Substitutions in a minibinder against a CASTOR ACT domain-containing protein from Sutterellaceae

Target sequence: MTNALKIETFPYYFAIAKIRNPASINWKSPFVFVGKTDDELSLVALESEGPSDAYPVDRGYRMMRVAGTLDMSLTGILARISKVLADEEIPIFAVSTYNTDYILVKSHTFRNAIQALSRAGYLVSNEIS

Starting binder sequence: SVKEEVRKEIERLRKEALKEIRKLKDPKKREKRIRRANNSADFLIEELEKTPEEDVKRRSEAYGEEFFKELKEANEKLAQ

In silico complex, binder last:
Amino acid sequence: MTNALKIETFPYYFAIAKIRNPASINWKSPFVFVGKTDDELSLVALESEGPSDAYPVDRGYRMMRVAGTLDMSLTGILARISKVLADEEIPIFAVSTYNTDYILVKSHTFRNAIQALSRAGYLVSNEIS
Amino acid sequence: SVKEEVRKEIERLRKEALKEIRKLKDPKKREKRIRRANNSADFLIEELEKTPEEDVKRRSEAYGEEFFKELKEANEKLAQ
Repeated sequence: MTNALKIETFPYYFAIAKIRNPASINWKSPFVFVGKTDDELSLVALESEGPSDAYPVDRGYRMMRVAGTLDMSLTGILARISKVLADEEIPIFAVSTYNTDYILVKSHTFRNAIQALSRAGYLVSNEIS
Repeated sequence: SVKEEVRKEIERLRKEALKEIRKLKDPKKREKRIRRANNSADFLIEELEKTPEEDVKRRSEAYGEEFFKELKEANEKLAQ
């Protein structure tokens, strides 16, 4: 059964890191995901744009995005994608924004992730530059 | 060349992973793991060929160790 949901991929590598100084974040980047809690300042960014003071840093991620703006009435989209990837034993790092969900996986699992999502009925599109 | 050395390392890790995977007793798990290992190695080689030579050294340390580390951990989990 076709979901009609499209998943976009990107030709970039990302890093996930803890950082100490928010002034080091490059807000001009097209991709900046920040999680600020009472316990950490976390950054997801292009590998080439990570701050030098980041510690620890986990590199080698590729990213997928659910295309478009998700209707707030839709339920379980991230859960279903996560289950497809979990059944393939692919670890994920997920970030939800106002518009949509982003899923990061280690680069060596990327083709396996794309193939699993395609088999599940998602339309996986060309890499977006 | 650095690219050739990285390509050889990816192939070595593929061979090592397949050797460990063939030890799995469950044939469905074994076939699935073979497919995943080959997909991963093929993807990494394709990405390597696209990578400018000046960037290859920075990437090579992560590709080899990360690939083998994750396969090794997954095989250990299944062997329990």

All structures and changes in binding described here were computed, not measured.

1. With Arg36Gln+Arg58Leu+Leu71Thr, the modelled interface improved. On binder helix 2, Gln36 gave up arginine's salt bridge to target Glu89, kept its other contacts and added a hydrogen bond to target Glu88. Leu58 lost a salt bridge to target Glu47, and position 71 had no lasting target contact before or after. No substitution could be credited alone, but all three entered the parent sequence.

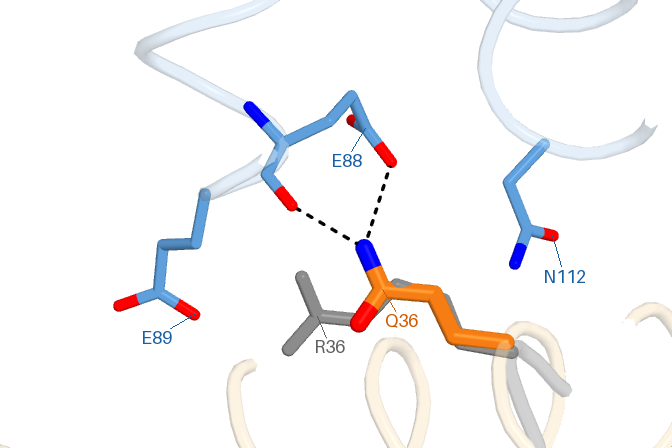
Arg36Gln beside target Glu88, Glu89 and Asn112, with the old side chain gray, the new one orange and target residues blue. In every panel, a dashed line is a polar contact in that particular model; the text counts only contacts that most of the models share.

2. Glu46Lys+Glu47Gln+Leu78Phe was far inferior by the score, and no reliable complex was predicted. Binder Glu46 and Glu47 had formed salt bridges with target Arg111 and Arg62, whereas Leu78 had only grazed target Glu89. Reversing one charge and neutralizing the other probably spoiled the match to these arginines.

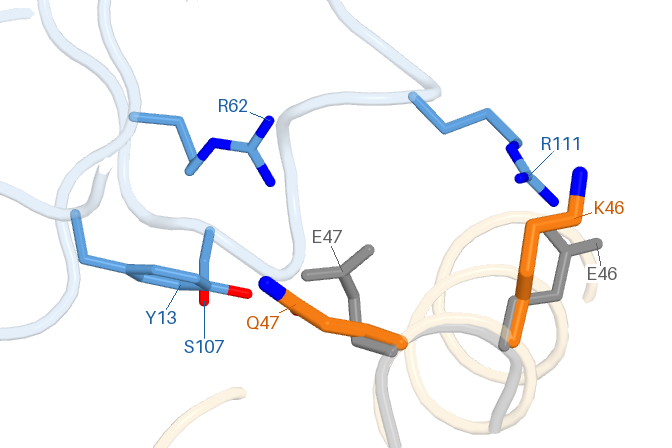
Glu47Gln and Glu46Lys, laid onto the parent's pose, with target Tyr13, Arg62, Ser107 and Arg111.

3. Arg33Tyr+Arg35Glu+Asn39Asp caused a large deterioration and left the binder's placement uncertain. Binder Arg33 had lain near target Glu89, and Arg35 had paired with target Glu88, although close to the like-charged Arg119. Asn39 had rested against target Arg111 and hydrogen-bonded to Asn112 and Gln115. Losing two positive charges near the glutamates, or the amide's hydrogen-bond donor, may have been responsible.

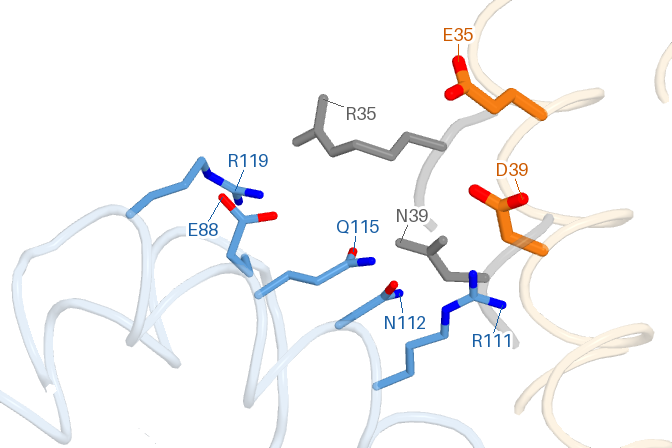
Asn39Asp and Arg35Glu with target Glu88, Arg111, Asn112, Gln115 and Arg119.

4. Lys19Glu left the modelled interface essentially unchanged and was not retained. Neither side chain at this helix 1 position made steady contact with the target, which probably explains why the charge reversal was tolerated.

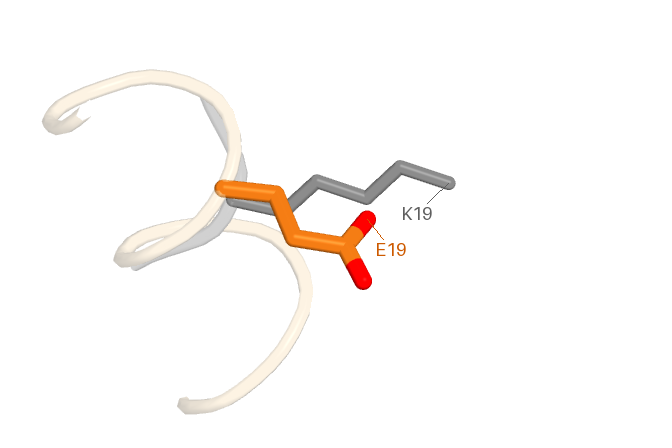
Lys19Glu, with no target residue near enough to be drawn.

5. The design Ser40His+Leu44Tyr+Glu46Lys scored far below the parent sequence, with no dependable binding arrangement. Binder Ser40 had hydrogen-bonded to target Asn112 and the backbone of His108, and Leu44 had leaned against His108. Two larger rings may have crowded this patch, while Lys46 again replaced the partner of target Arg111 with a like charge.

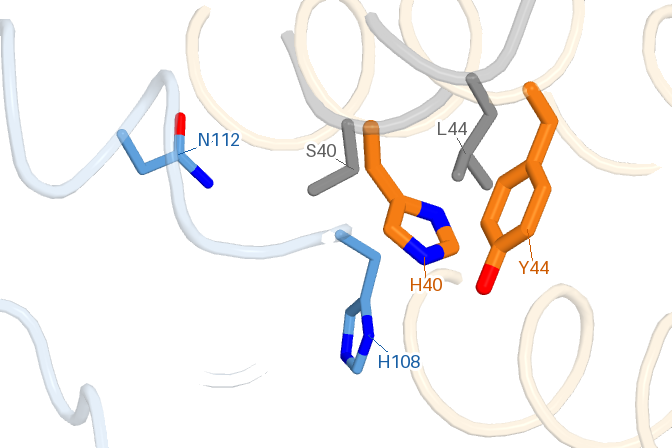
Ser40His and Leu44Tyr with target His108 and Asn112.

6. On introducing Glu47Tyr+Arg59Gln+Phe67Leu, the modelled interface deteriorated sharply, and the binder could not be placed with confidence. Binder Glu47 had engaged target Tyr13 and Arg62, while binder Arg59 had lain against Tyr13 and paired with the target's own Glu47. Phe67 had only brushed target His108. The removal of two complementary charges was a plausible cause.

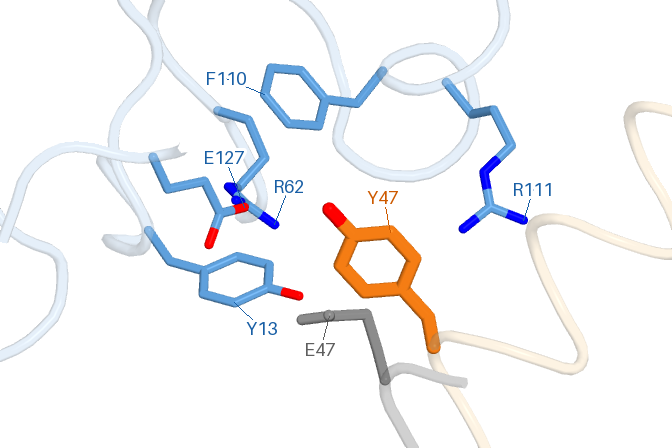
Glu47Tyr, superposed on the parent's pose, with target Tyr13, Arg62, Phe110, Arg111 and Glu127.

7. Asp42Asn+Tyr63Lys+Glu70Ala was also much inferior by the score and yielded no trustworthy complex. Binder Asp42 and Tyr63 had made only marginal contact with target Arg111 and Tyr13, respectively, but Glu70 had hydrogen-bonded to and packed against target His108. All three substitutions made the binder more positive, which may have suited this largely basic surface poorly.

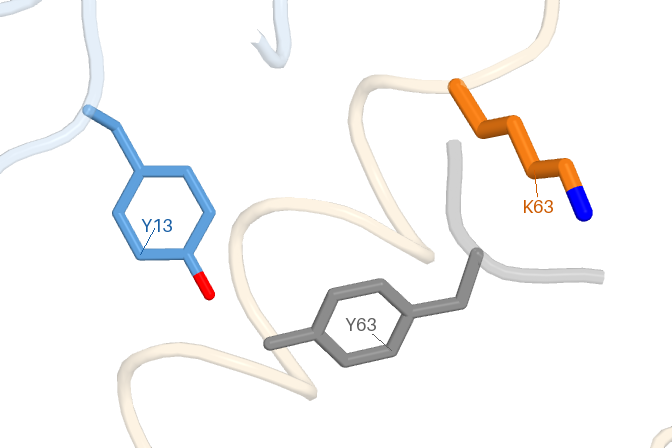
Tyr63Lys, overlaid on the parent's pose, with target Tyr13.

8. The modelled interface deteriorated with Glu47Asp+Arg59Leu+Glu66Leu. The shorter binder Asp47 still hydrogen-bonded to target Tyr13 but no longer paired with Arg62. Leu59 and Leu66 kept packing against target Tyr13 and Lys106, yet lost the salt bridges to target Glu47 and Lys106; position 66 also lost touch with His108. Nonpolar contact apparently did not make up for three ion pairs.

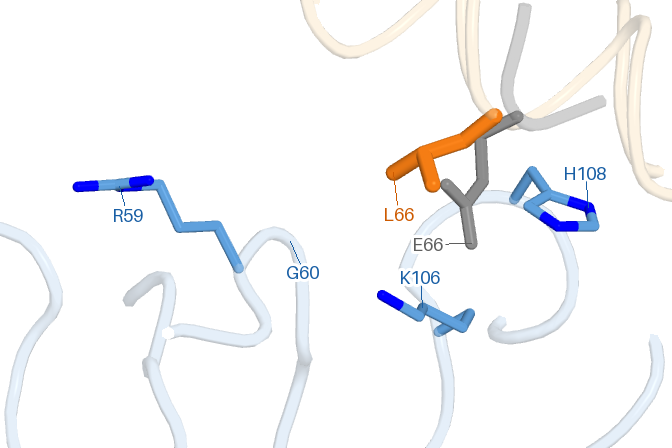
Glu66Leu with target Arg59, Gly60, Lys106 and His108.

9. Gln36His+Ser40His+Glu46Asp proved far inferior by the score. Binder Asp46 preserved the salt bridge to target Arg111, but His36 lost the backbone hydrogen bonds involving target Glu88 and Asn112, and His40 exchanged both of serine's hydrogen bonds for packing against His108. Binder Phe43 lost contact with target Phe110 and Arg111, and Leu44 with His108, suggesting that the added bulk disturbed the seating of helix 2.

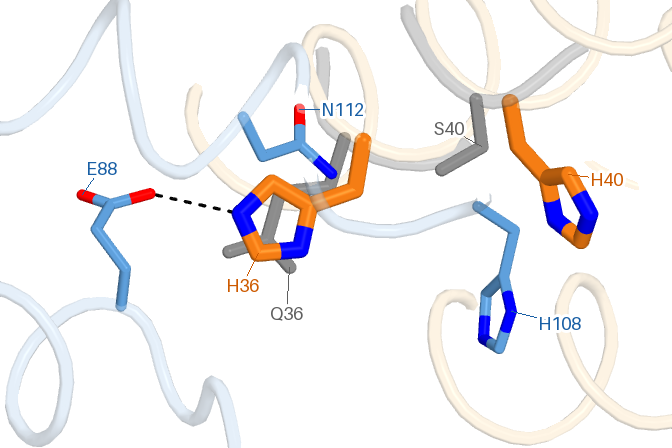
Gln36His and Ser40His with target Glu88, His108 and Asn112.

10. With Asn75Tyr alone, the modelled interface improved greatly, and this design became the parent sequence. Neither residue at this helix 4 position held a steady target contact. Elsewhere, binder Lys32 switched from target Glu89 to Glu88, and binder Glu61 paired with target Arg59. However, binder Ser40 lost its bond to target Asn112, Glu66 lost its packing against Lys106, and Glu70 approached the like-charged Asp58. These mixed shifts did not explain the gain.

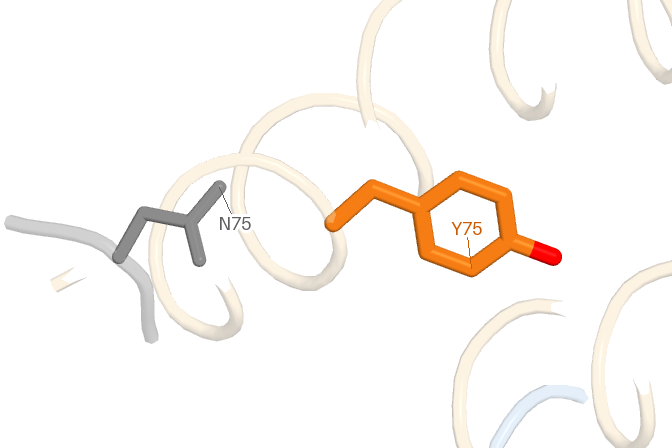
Asn75Tyr, with the old binder laid onto the new pose and no target residue near enough to be drawn.

11. Arg12Glu made no appreciable difference by the score, so the parent sequence stood. Like position 19, this helix 1 site had no persistent target contact with either charge.

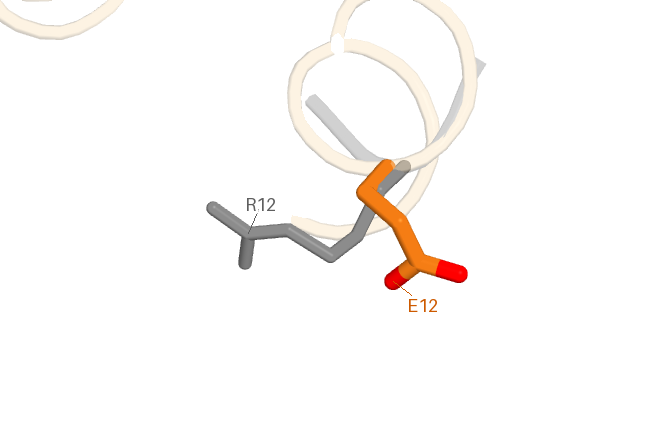
Arg12Glu, with no target residue within drawing range.

12. A large deterioration followed Lys32Glu+Arg33Gly+Lys50Glu, for which no convincing complex emerged. Binder Lys32 had paired with target Glu88 and hydrogen-bonded to the backbone of Asp87, and Arg33 had paired with Glu89; Lys50 had no regular partner on the target. Glu32 was probably repelled by this acidic patch, while glycine removed a salt bridge and may have loosened the helix.

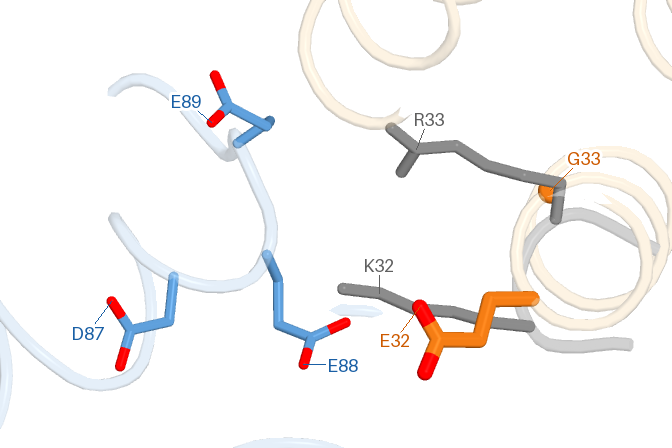
Lys32Glu and Arg33Gly with target Asp87, Glu88 and Glu89.

13. Lys32Arg+Lys50Leu+Lys77Glu ranked far below the parent sequence. Binder Arg32 paired with target Glu89, abandoning lysine's contacts with Asp87 and Glu88. Positions 50 and 77 remained without steady target contacts. Binder Tyr63 met target Arg59, but binder Glu61 lost its salt bridge to that residue. Positive charge alone may not have sufficed at position 32, although that substitution was not isolated.

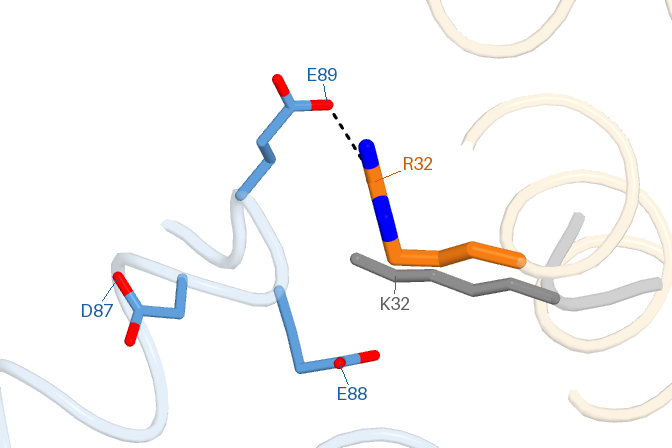
Lys32Arg with target Asp87, Glu88 and Glu89.

14. The single substitution Arg33Met made the modelled interface deteriorate markedly. Methionine lost the salt bridge to target Glu89 and found no replacement. Binder Lys32 moved from target Glu88 to Glu89, and binder Glu61 parted from target Arg59, although Ser40 regained its bond to target Asn112. The acidic patch thus seemed to need both positive side chains, consistent with designs 3 and 12.

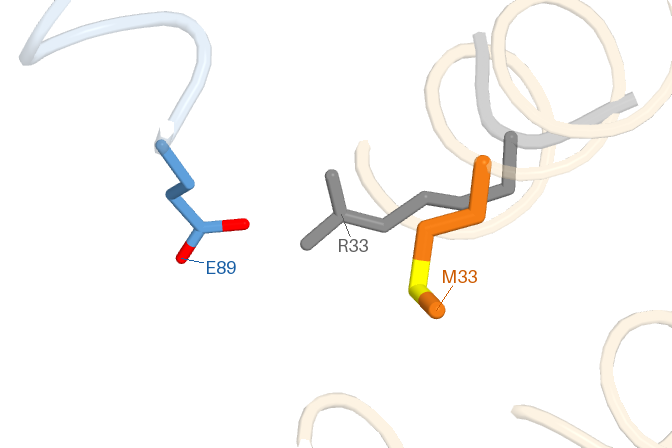
Arg33Met with target Glu89.

15. Glu47Tyr, on its own, was far inferior by the score. Binder Tyr47 packed against target Tyr13 and hydrogen-bonded to the backbone of Pro11, but lost the hydrogen bond to Tyr13 and the salt bridge to Arg62. Since glutamine and aspartate had also appeared only in inferior designs, the position probably required both the charge and the reach of glutamate.

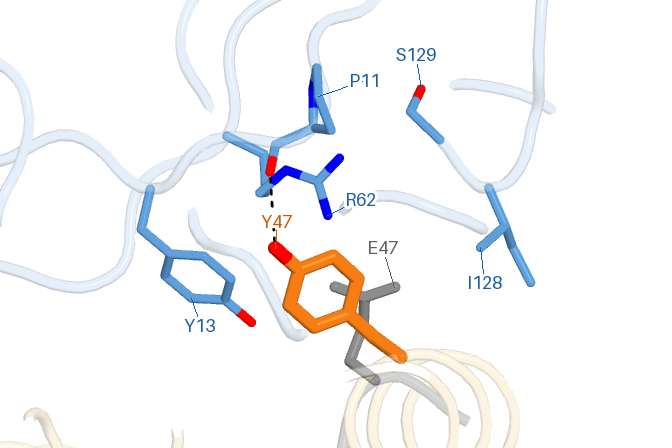
Glu47Tyr with target Pro11, Tyr13, Arg62, Ile128 and Ser129.

16. Leu58Arg+Ser60Val was superior by the score, and both substitutions were kept. Neither helix 3 position contacted the target steadily, and the restored Arg58 did not recover its original salt bridge. Nearby, binder Tyr63 packed against target Arg59 and gained hydrogen bonds to target Glu47 and the backbone of Gly60. Binder Gln36 lost its bond to the target Glu88 backbone, binder Glu47 its bond to Tyr13, and binder Glu61 its pairing with target Arg59. The gain may have come indirectly, through a repositioned helix 3.

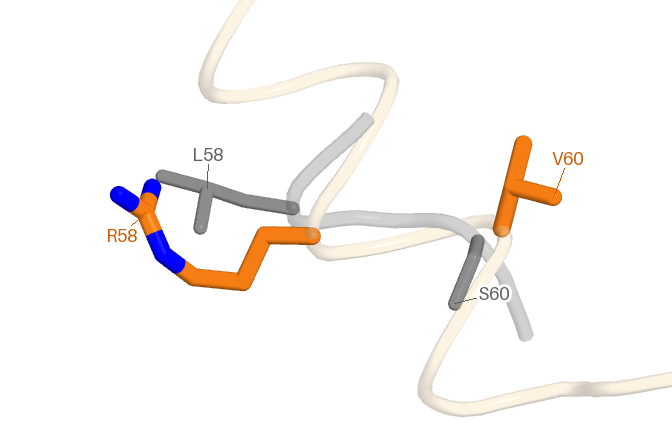
Leu58Arg and Ser60Val, with no target residue close enough to be shown.

Design 16 was the best overall. It differed from the start by Arg36Gln+Ser60Val+Leu71Thr+Asn75Tyr, and its confidently modelled interface was far superior by the score.

Final binder sequence: SVKEEVRKEIERLRKEALKEIRKLKDPKKREKRIRQANNSADFLIEELEKTPEEDVKRRVEAYGEEFFKETKEAYEKLAQ

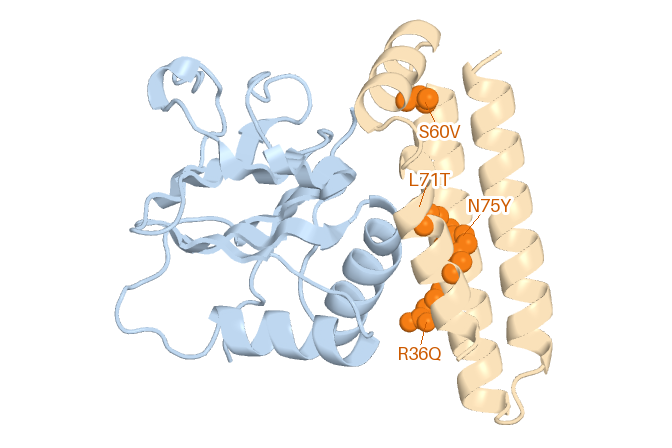
The final complex, with the target pale blue, the binder pale orange and side chains differing from the start as orange spheres.

The predictions favored a helix 2 matched to the target's charges: lysine at 32 and arginine at 33 for target Glu88 and Glu89, an acidic residue at 46 for target Arg111, and glutamate at 47 for target Arg62. Single substitutions supported positions 33 and 47 most directly. Between these ends, the best design used amides at 36 and 39 for hydrogen bonds around target Asn112, a small serine at 40 against the His108 backbone, and hydrophobic Phe43 and Leu44 over target Ser107, His108, Phe110 and Arg111.

Beyond that helix, the models favored binder Arg59 against target Tyr13 and Glu47, binder Tyr63 beside target Arg59 and Gly60, and binder Glu70 near target Lys106. Tyrosine at 75 helped without steady target contact. The predictions argued against removing or reversing the paired charges and, less directly, against bulk at position 40, whereas charge reversal at 12 or 19 made little difference.